Biochemist: The target is ribosome maturation factor RimP from a Marinimicrobia bacterium: MDKLRQDIEQLLPDGVFLMDINEDPHRGMVRCFVDSEKSISLDQTSKIVKSIQHSGLLDKYYPDGALLEVTTLGILEPLTQPFQYRKNVGRKLNLTYNNKSYRKHIEAELVGFNDDILFLKNKNKGQFQLALENILQAKVIVQFN

The starting design is a 63-residue minibinder: QPIITEIELDGKRLKLNKSAIELTKERSKDAGDDEEAIRKIAREVVKKLSEYGDAGITRAYRR

How does it sit?

Structural biologist: Every structure and binding outcome here comes from computation, not experiment. The binder's helices put Leu23, Val45, Leu49 and Tyr52 against a hydrophobic patch formed by the target's Ile75, Leu76, Val142 and Phe144. Binder loop residues Asn17 and Asp54 hydrogen-bond to target Thr72, and the binder's third strand lies beside target Leu68 and Glu69. This is our template until a mutant beats it.

Biochemist: Would swapping the template for the K15W, N17G, K18R, Y52N mutant improve our hit?

Structural biologist: No, a large predicted setback, with no reliable placement on the target. In the template, binder Lys15 pairs with target Glu69, and binder Tyr52 rests on target Ile75, Arg91, Val140 and Val142. Losing that charge or ring could matter, but the substitutions can't be separated.

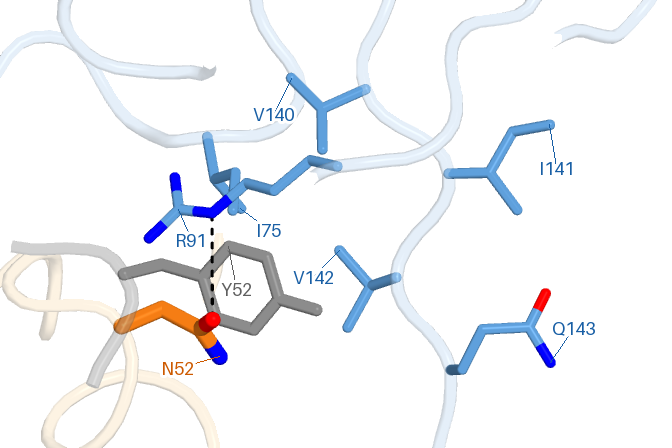
Y52N near target Ile75, Arg91, Val140 and Val142, with the old side chain gray, the new one orange and target residues blue. Here and below, any dashes link polar atoms that lie close in one sampled model; a bond that most other predictions lack is treated as absent in the text.

Biochemist: Are L14M, L23W, Y52N and D54W likely to make the binder stickier?

Structural biologist: No, likely far less sticky, and no convincing complex emerges. Binder Asp54 normally hydrogen-bonds to target Thr72 and the Ile75 backbone. Tryptophan probably can't fill that compact polar role, though the binder's Leu23 and Tyr52 are replaced too.

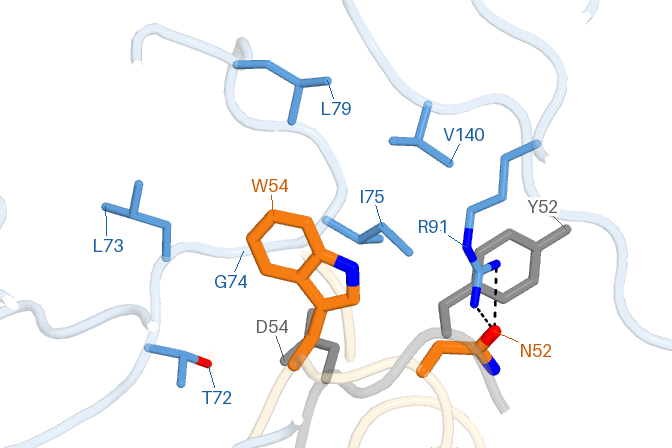
D54W and Y52N near target Thr72, Ile75 and Arg91.

Biochemist: Is the K18R, L23Y, V45W, Y52D mutant worth synthesizing for tighter binding?

Structural biologist: No, it is predicted to bind much worse, and its position is uncertain. Binder Leu23, Val45 and Tyr52 all meet the hydrophobic patch, which may not accept added bulk alongside a carboxylate.

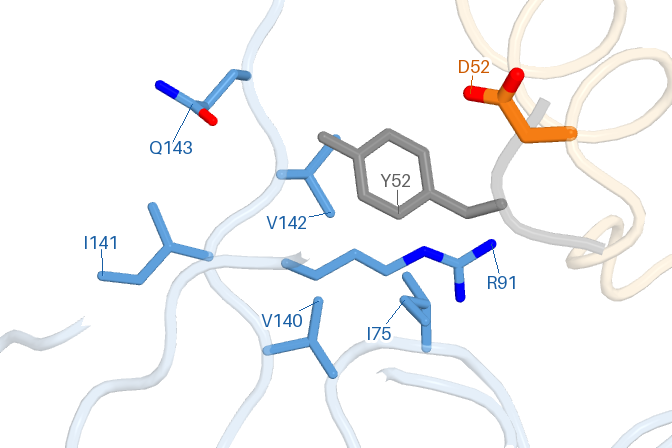
Y52D, overlaid on the template's pose, near target Ile75, Arg91 and Val142.

Biochemist: Characterise the effect of N17L on binding.

Structural biologist: Very unfavourable: predicted binding suffers badly. Binder Asn17 hydrogen-bonds to target Thr72, whereas leucine finds no lasting partner. Binder Ser19 also loses its bond to the target's Leu76 backbone, suggesting that the amide helps position this region.

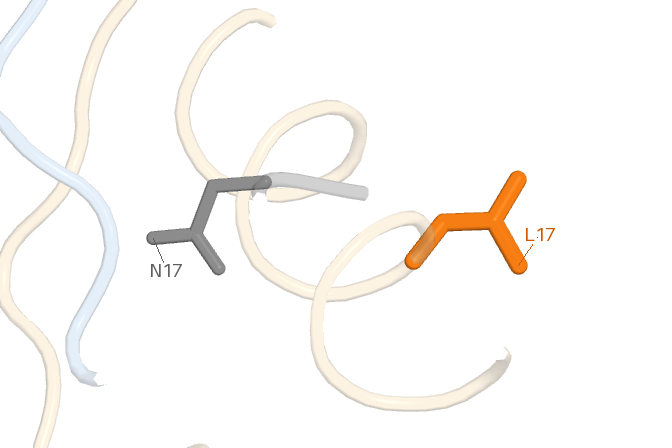
N17L, with the template overlaid on the new pose and no target residue near enough to draw.

Biochemist: Does the R27F mutant bind more tightly than the template?

Structural biologist: No, less tightly in the prediction. Either side chain lies against target Phe144, so the local contacts don't explain it. Farther away, binder Arg59 loses its salt bridge to target Glu69.

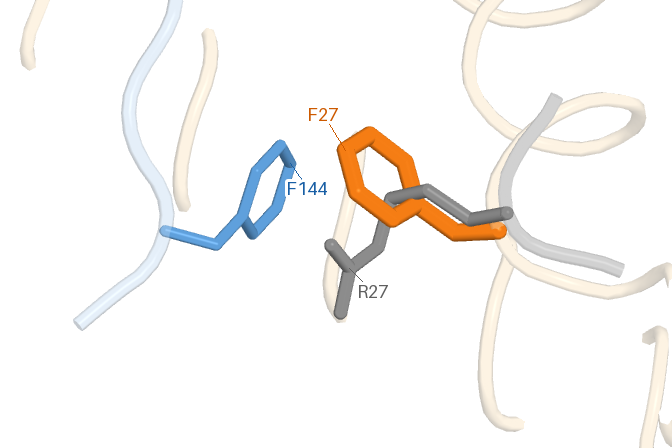
R27F beside target Phe144.

Biochemist: Is binding impaired by L23W?

Structural biologist: Yes, predicted binding is impaired. Tryptophan reaches target Leu76, Val142 and Phe144 from the first helix, as leucine does, but binder Lys48 and Leu49 lose their packing against target Gln143 and Ile75. The larger ring may nudge the second helix away.

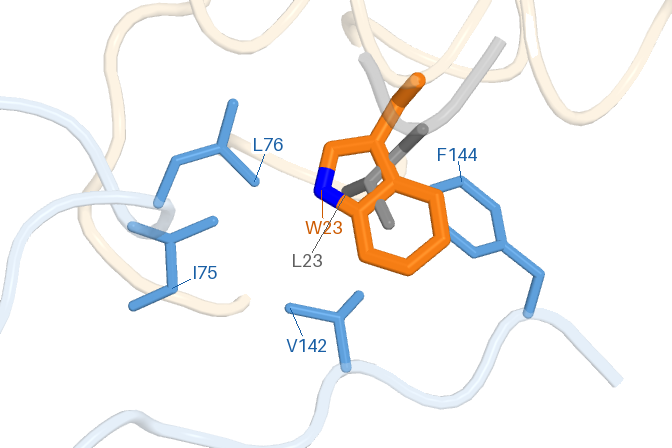
L23W among target Ile75, Leu76, Val142 and Phe144.

Biochemist: Would swapping the template for Y52S improve our hit?

Structural biologist: No, a predicted setback. The tyrosine, on the binder's second helix, covers target Ile75, Arg91, Val140 and Val142 and bonds to the Gln143 backbone. Serine offers only a main-chain hydrogen bond to target Arg91, probably a poor exchange for that buried surface.

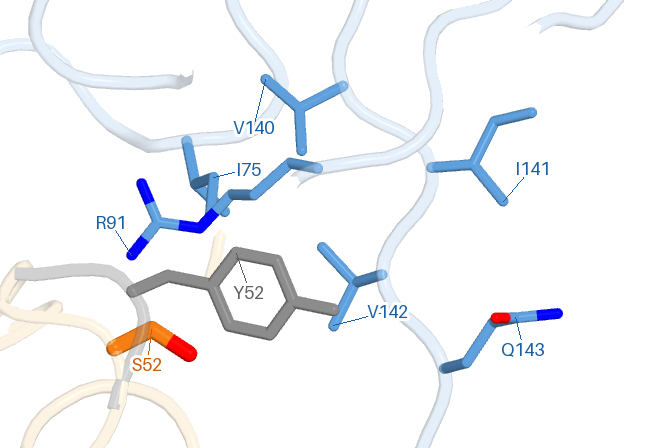
Y52S near target Ile75, Arg91, Val140 and Gln143.

Biochemist: Are E22K, R27Q, A55I and Y61R likely to make it stickier?

Structural biologist: No, it is expected to be far less sticky. In the template, binder Glu22, Arg27 and Ala55 touch target Leu76, Phe144 and Ser41 respectively, while binder Tyr61 grazes target Gln53. The mutant has no dependable docking arrangement, so the cause stays open.

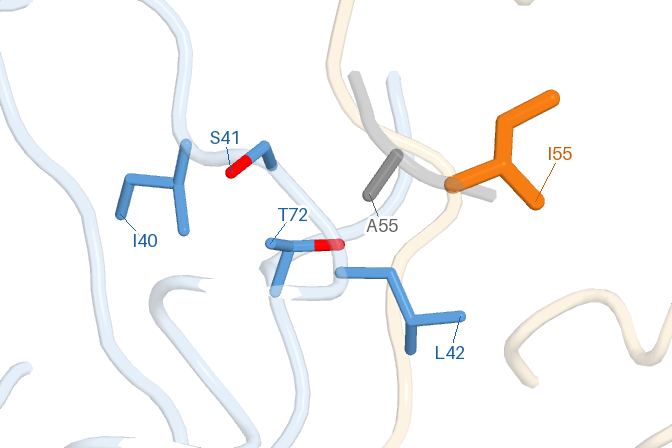
A55I near target Ile40, Ser41, Leu42 and Thr72.

Biochemist: Is L23V worth synthesizing for tighter binding?

Structural biologist: No, it is predicted to bind worse. Valine keeps target Leu76 and Phe144 but no longer reaches Val142. Since tryptophan also falls short, leucine's size and shape seem well matched here.

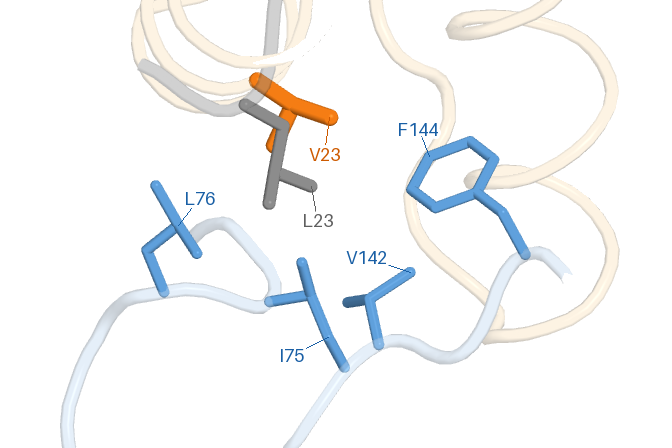
L23V near target Leu76, Val142 and Phe144.

Biochemist: How would you characterise T58V?

Structural biologist: Favourable: predicted binding improves, and this becomes the template. The binder loop trades threonine's hydrogen bond to target Thr45 for valine's packing against target Glu69 and Thr71. Binder Asn17 gains a bond to target Thr71, and binder Ile57 meets target Leu42, although binder Arg59 loses its salt bridge. A methyl replacing the hydroxyl may let the loop settle better.

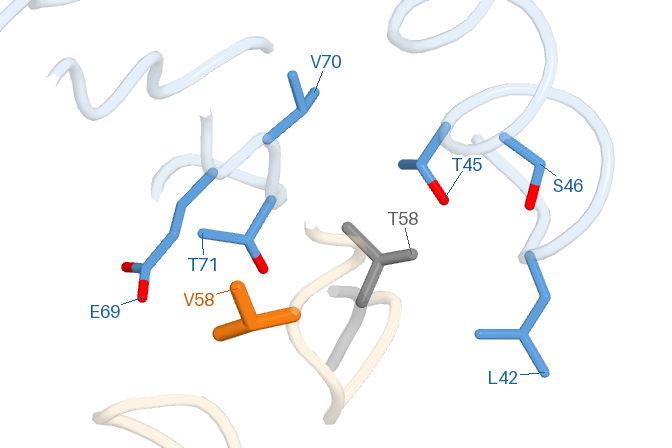
T58V near target Thr45, Glu69 and Thr71.

Biochemist: Does Y61G bind more tightly than this template?

Structural biologist: No, about as tightly by prediction, so tyrosine stays. Binder Tyr61 now lies against target Val49, Gln53 and Leu58. Glycine gives that up but retains the backbone hydrogen bond with target Leu68, suggesting that strand pairing matters more than the ring.

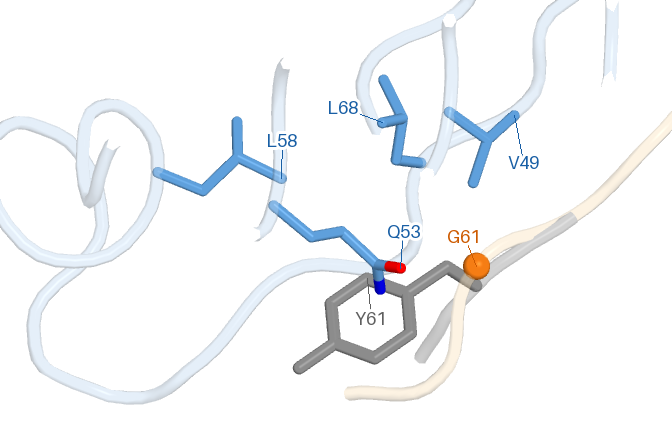
Y61G near target Val49, Gln53, Leu58 and Leu68.

Biochemist: Is binding impaired by R59A?

Structural biologist: Not at all; predicted binding is enhanced, and R59A joins T58V in the template. Alanine drops arginine's hydrogen bond to target Ser46 but keeps the contact with target Thr45 and the backbone pairing with Val70. A small, uncharged side chain may sit more easily against the target's helix.

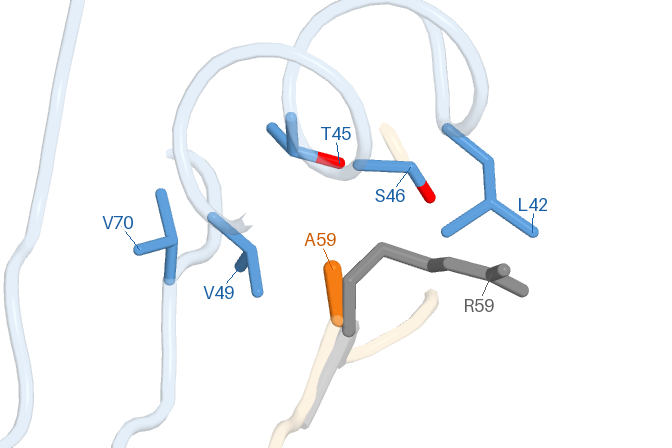
R59A near target Thr45, Ser46 and Val70.

Biochemist: Would swapping the template for R63G improve our hit?

Structural biologist: No, it's predicted to be a lateral change, and isn't kept. The binder's terminal arginine touches target Leu58 and forms a salt bridge with target Asp59. Glycine retains only the backbone pairing with target Ala66, which apparently suffices.

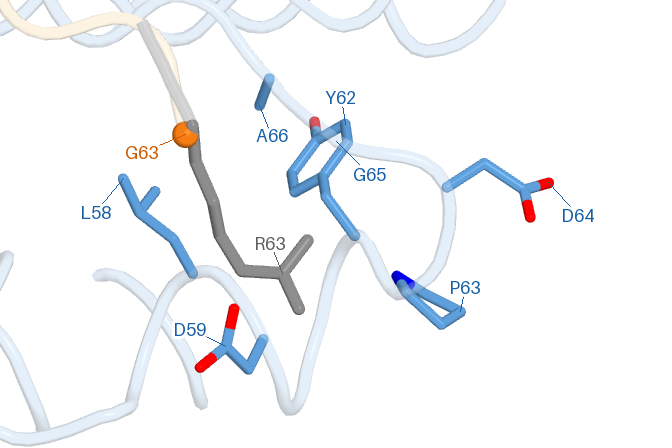
R63G near target Leu58, Asp59 and Ala66.

Biochemist: Is L14F likely to make the binder stickier?

Structural biologist: No, predicted binding is essentially unchanged, so leucine stays. From the binder's second strand, either residue touches target Leu42, and the ring finds no additional partner.

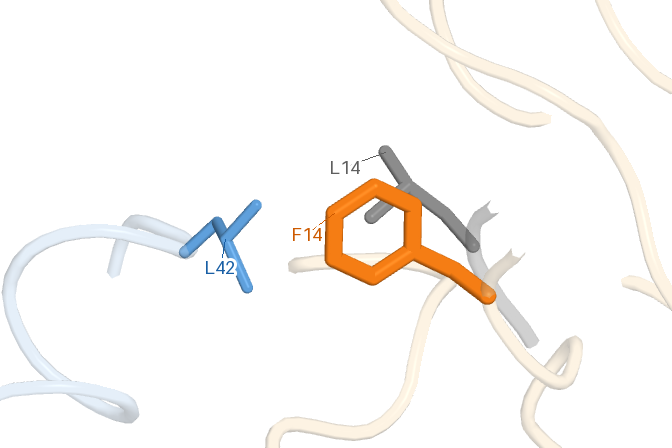
L14F beside target Leu42.

Biochemist: Is Y61F worth synthesizing for tighter binding?

Structural biologist: Probably not; modelled binding looks unchanged, and the template stands. Phenylalanine preserves the packing against target Val49, Gln53 and Leu58 and the backbone bond with Leu68, so the hydroxyl seems dispensable.

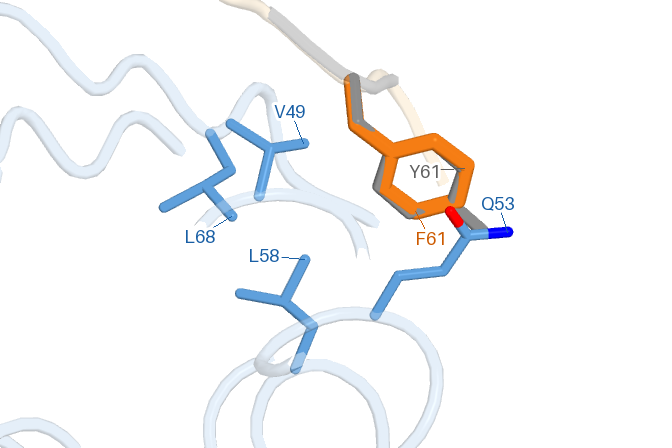
Y61F near target Val49, Gln53, Leu58 and Leu68.

Biochemist: Characterise K15Q, L23E, L49Y and G53L together.

Structural biologist: Very unfavourable: predicted binding suffers greatly, with no trustworthy pose. They remove the charge that pairs with target Glu69, put an acid where leucine meets the hydrophobic patch, enlarge a residue touching target Ile75 and add bulk at a loop glycine. Any of these might contribute.

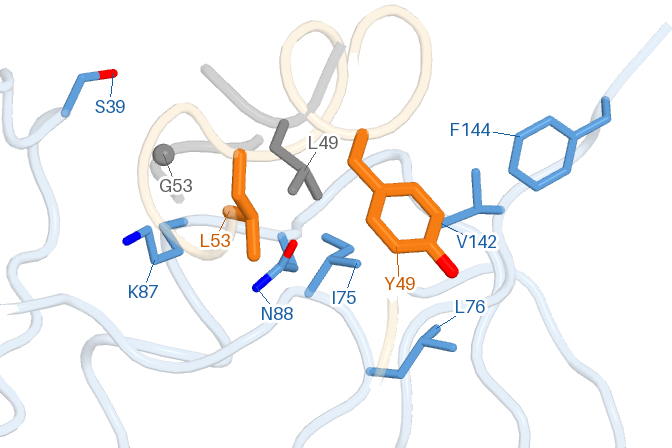
L49Y and G53L near target Ser39, Ile75 and Lys87.

Biochemist: Does the V45A, L49Q, A60R, Y61F mutant bind more tightly than the template?

Structural biologist: No, far less tightly in the prediction, and the binder shifts. Its Ala45 still touches target Phe144 and its Arg60 reaches target Leu67, but its Gln49 loses leucine's contact with target Ile75. Binder Phe61 pairs with target Ala66 instead of Leu68, suggesting a slipped strand. Y61F alone is neutral, so suspicion falls on the others or the combination.

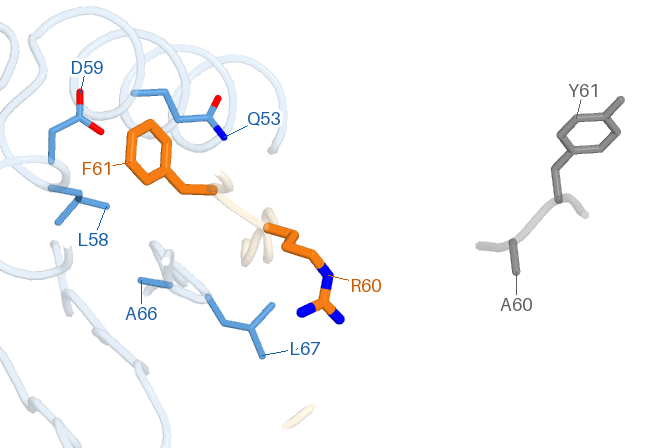
Y61F and A60R near target Gln53, Leu58, Ala66 and Leu67, with the template overlaid on the new pose.

Biochemist: Is binding impaired by G53V?

Structural biologist: Yes, severely, according to the prediction. Binder Gly53 only brushes the target around Ser39 and Ile40. Valine presses against target Ser39, and binder Tyr52 loses its backbone bond to target Arg91. Those changes hardly explain so large a drop; perhaps the loop needs glycine's small size or unusual backbone angles.

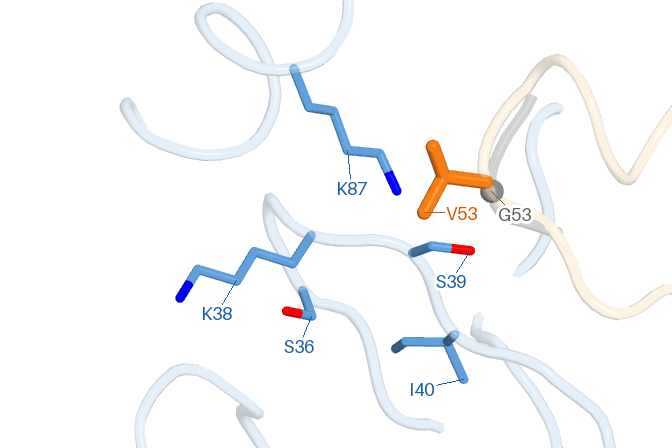
G53V near target Ser39, Ile40 and Lys87.

Biochemist: Would swapping the template for the A55P, A59T, A60W, Y61F mutant improve our hit?

Structural biologist: Yes, a predicted improvement, and all are kept. Binder Pro55 exchanges alanine's backbone bond to target Thr72 for packing against target Ile40, Leu42 and Thr72. Binder Thr59 adds a hydrogen bond to target Thr45 and contacts with Ser46 and Val49. Binder Trp60 lies on target Leu67 and Glu69, which alanine only skims, while binder Phe61 keeps tyrosine's contacts. Fuller packing plausibly helps, but no single substitution can take the credit.

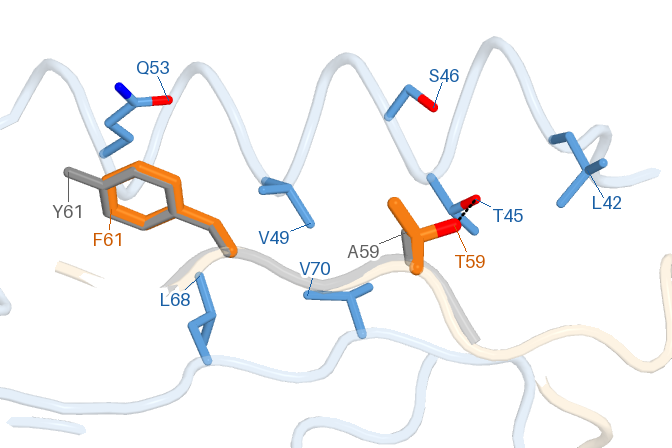
A59T and Y61F near target Thr45, Ser46, Val49, Gln53 and Leu68.

Biochemist: Which design is best overall?

Structural biologist: That one, predicted to bind far better than the start, with a confidently modelled interface. Relative to the start, it carries A55P, T58V, R59T, A60W and Y61F: QPIITEIELDGKRLKLNKSAIELTKERSKDAGDDEEAIRKIAREVVKKLSEYGDPGIVTWFRR

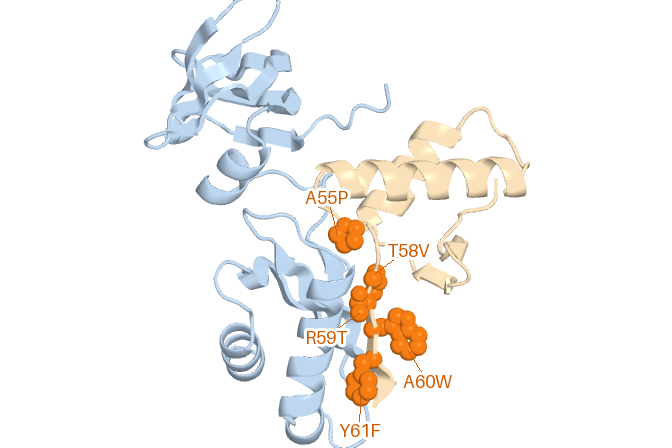
The whole final complex, with the target pale blue, the binder pale orange and side chains that differ from the start as orange spheres.

Biochemist: So what does this target want from a binder?

Structural biologist: The predictions favour well-fitted hydrophobic cover for target Ile75, Leu76, Val142 and Phe144, supplied by binder Leu23, Val45, Leu49 and Tyr52, with arginine preferred to phenylalanine at binder position 27. Near target Thr72, they favour keeping the binder's hydrogen-bonding Asn17 and Asp54, along with its Gly53.

They also favour backbone pairing with target Ala66, Leu68 and Val70, supported by binder Val58 and a small residue at 59. Binder Pro55 and Trp60 have support only as part of a combination, while the side chains at 61 and 63 each look expendable. On the binder, they argue against resizing Leu23, removing Tyr52's ring, making Asn17 hydrophobic or adding bulk at Gly53.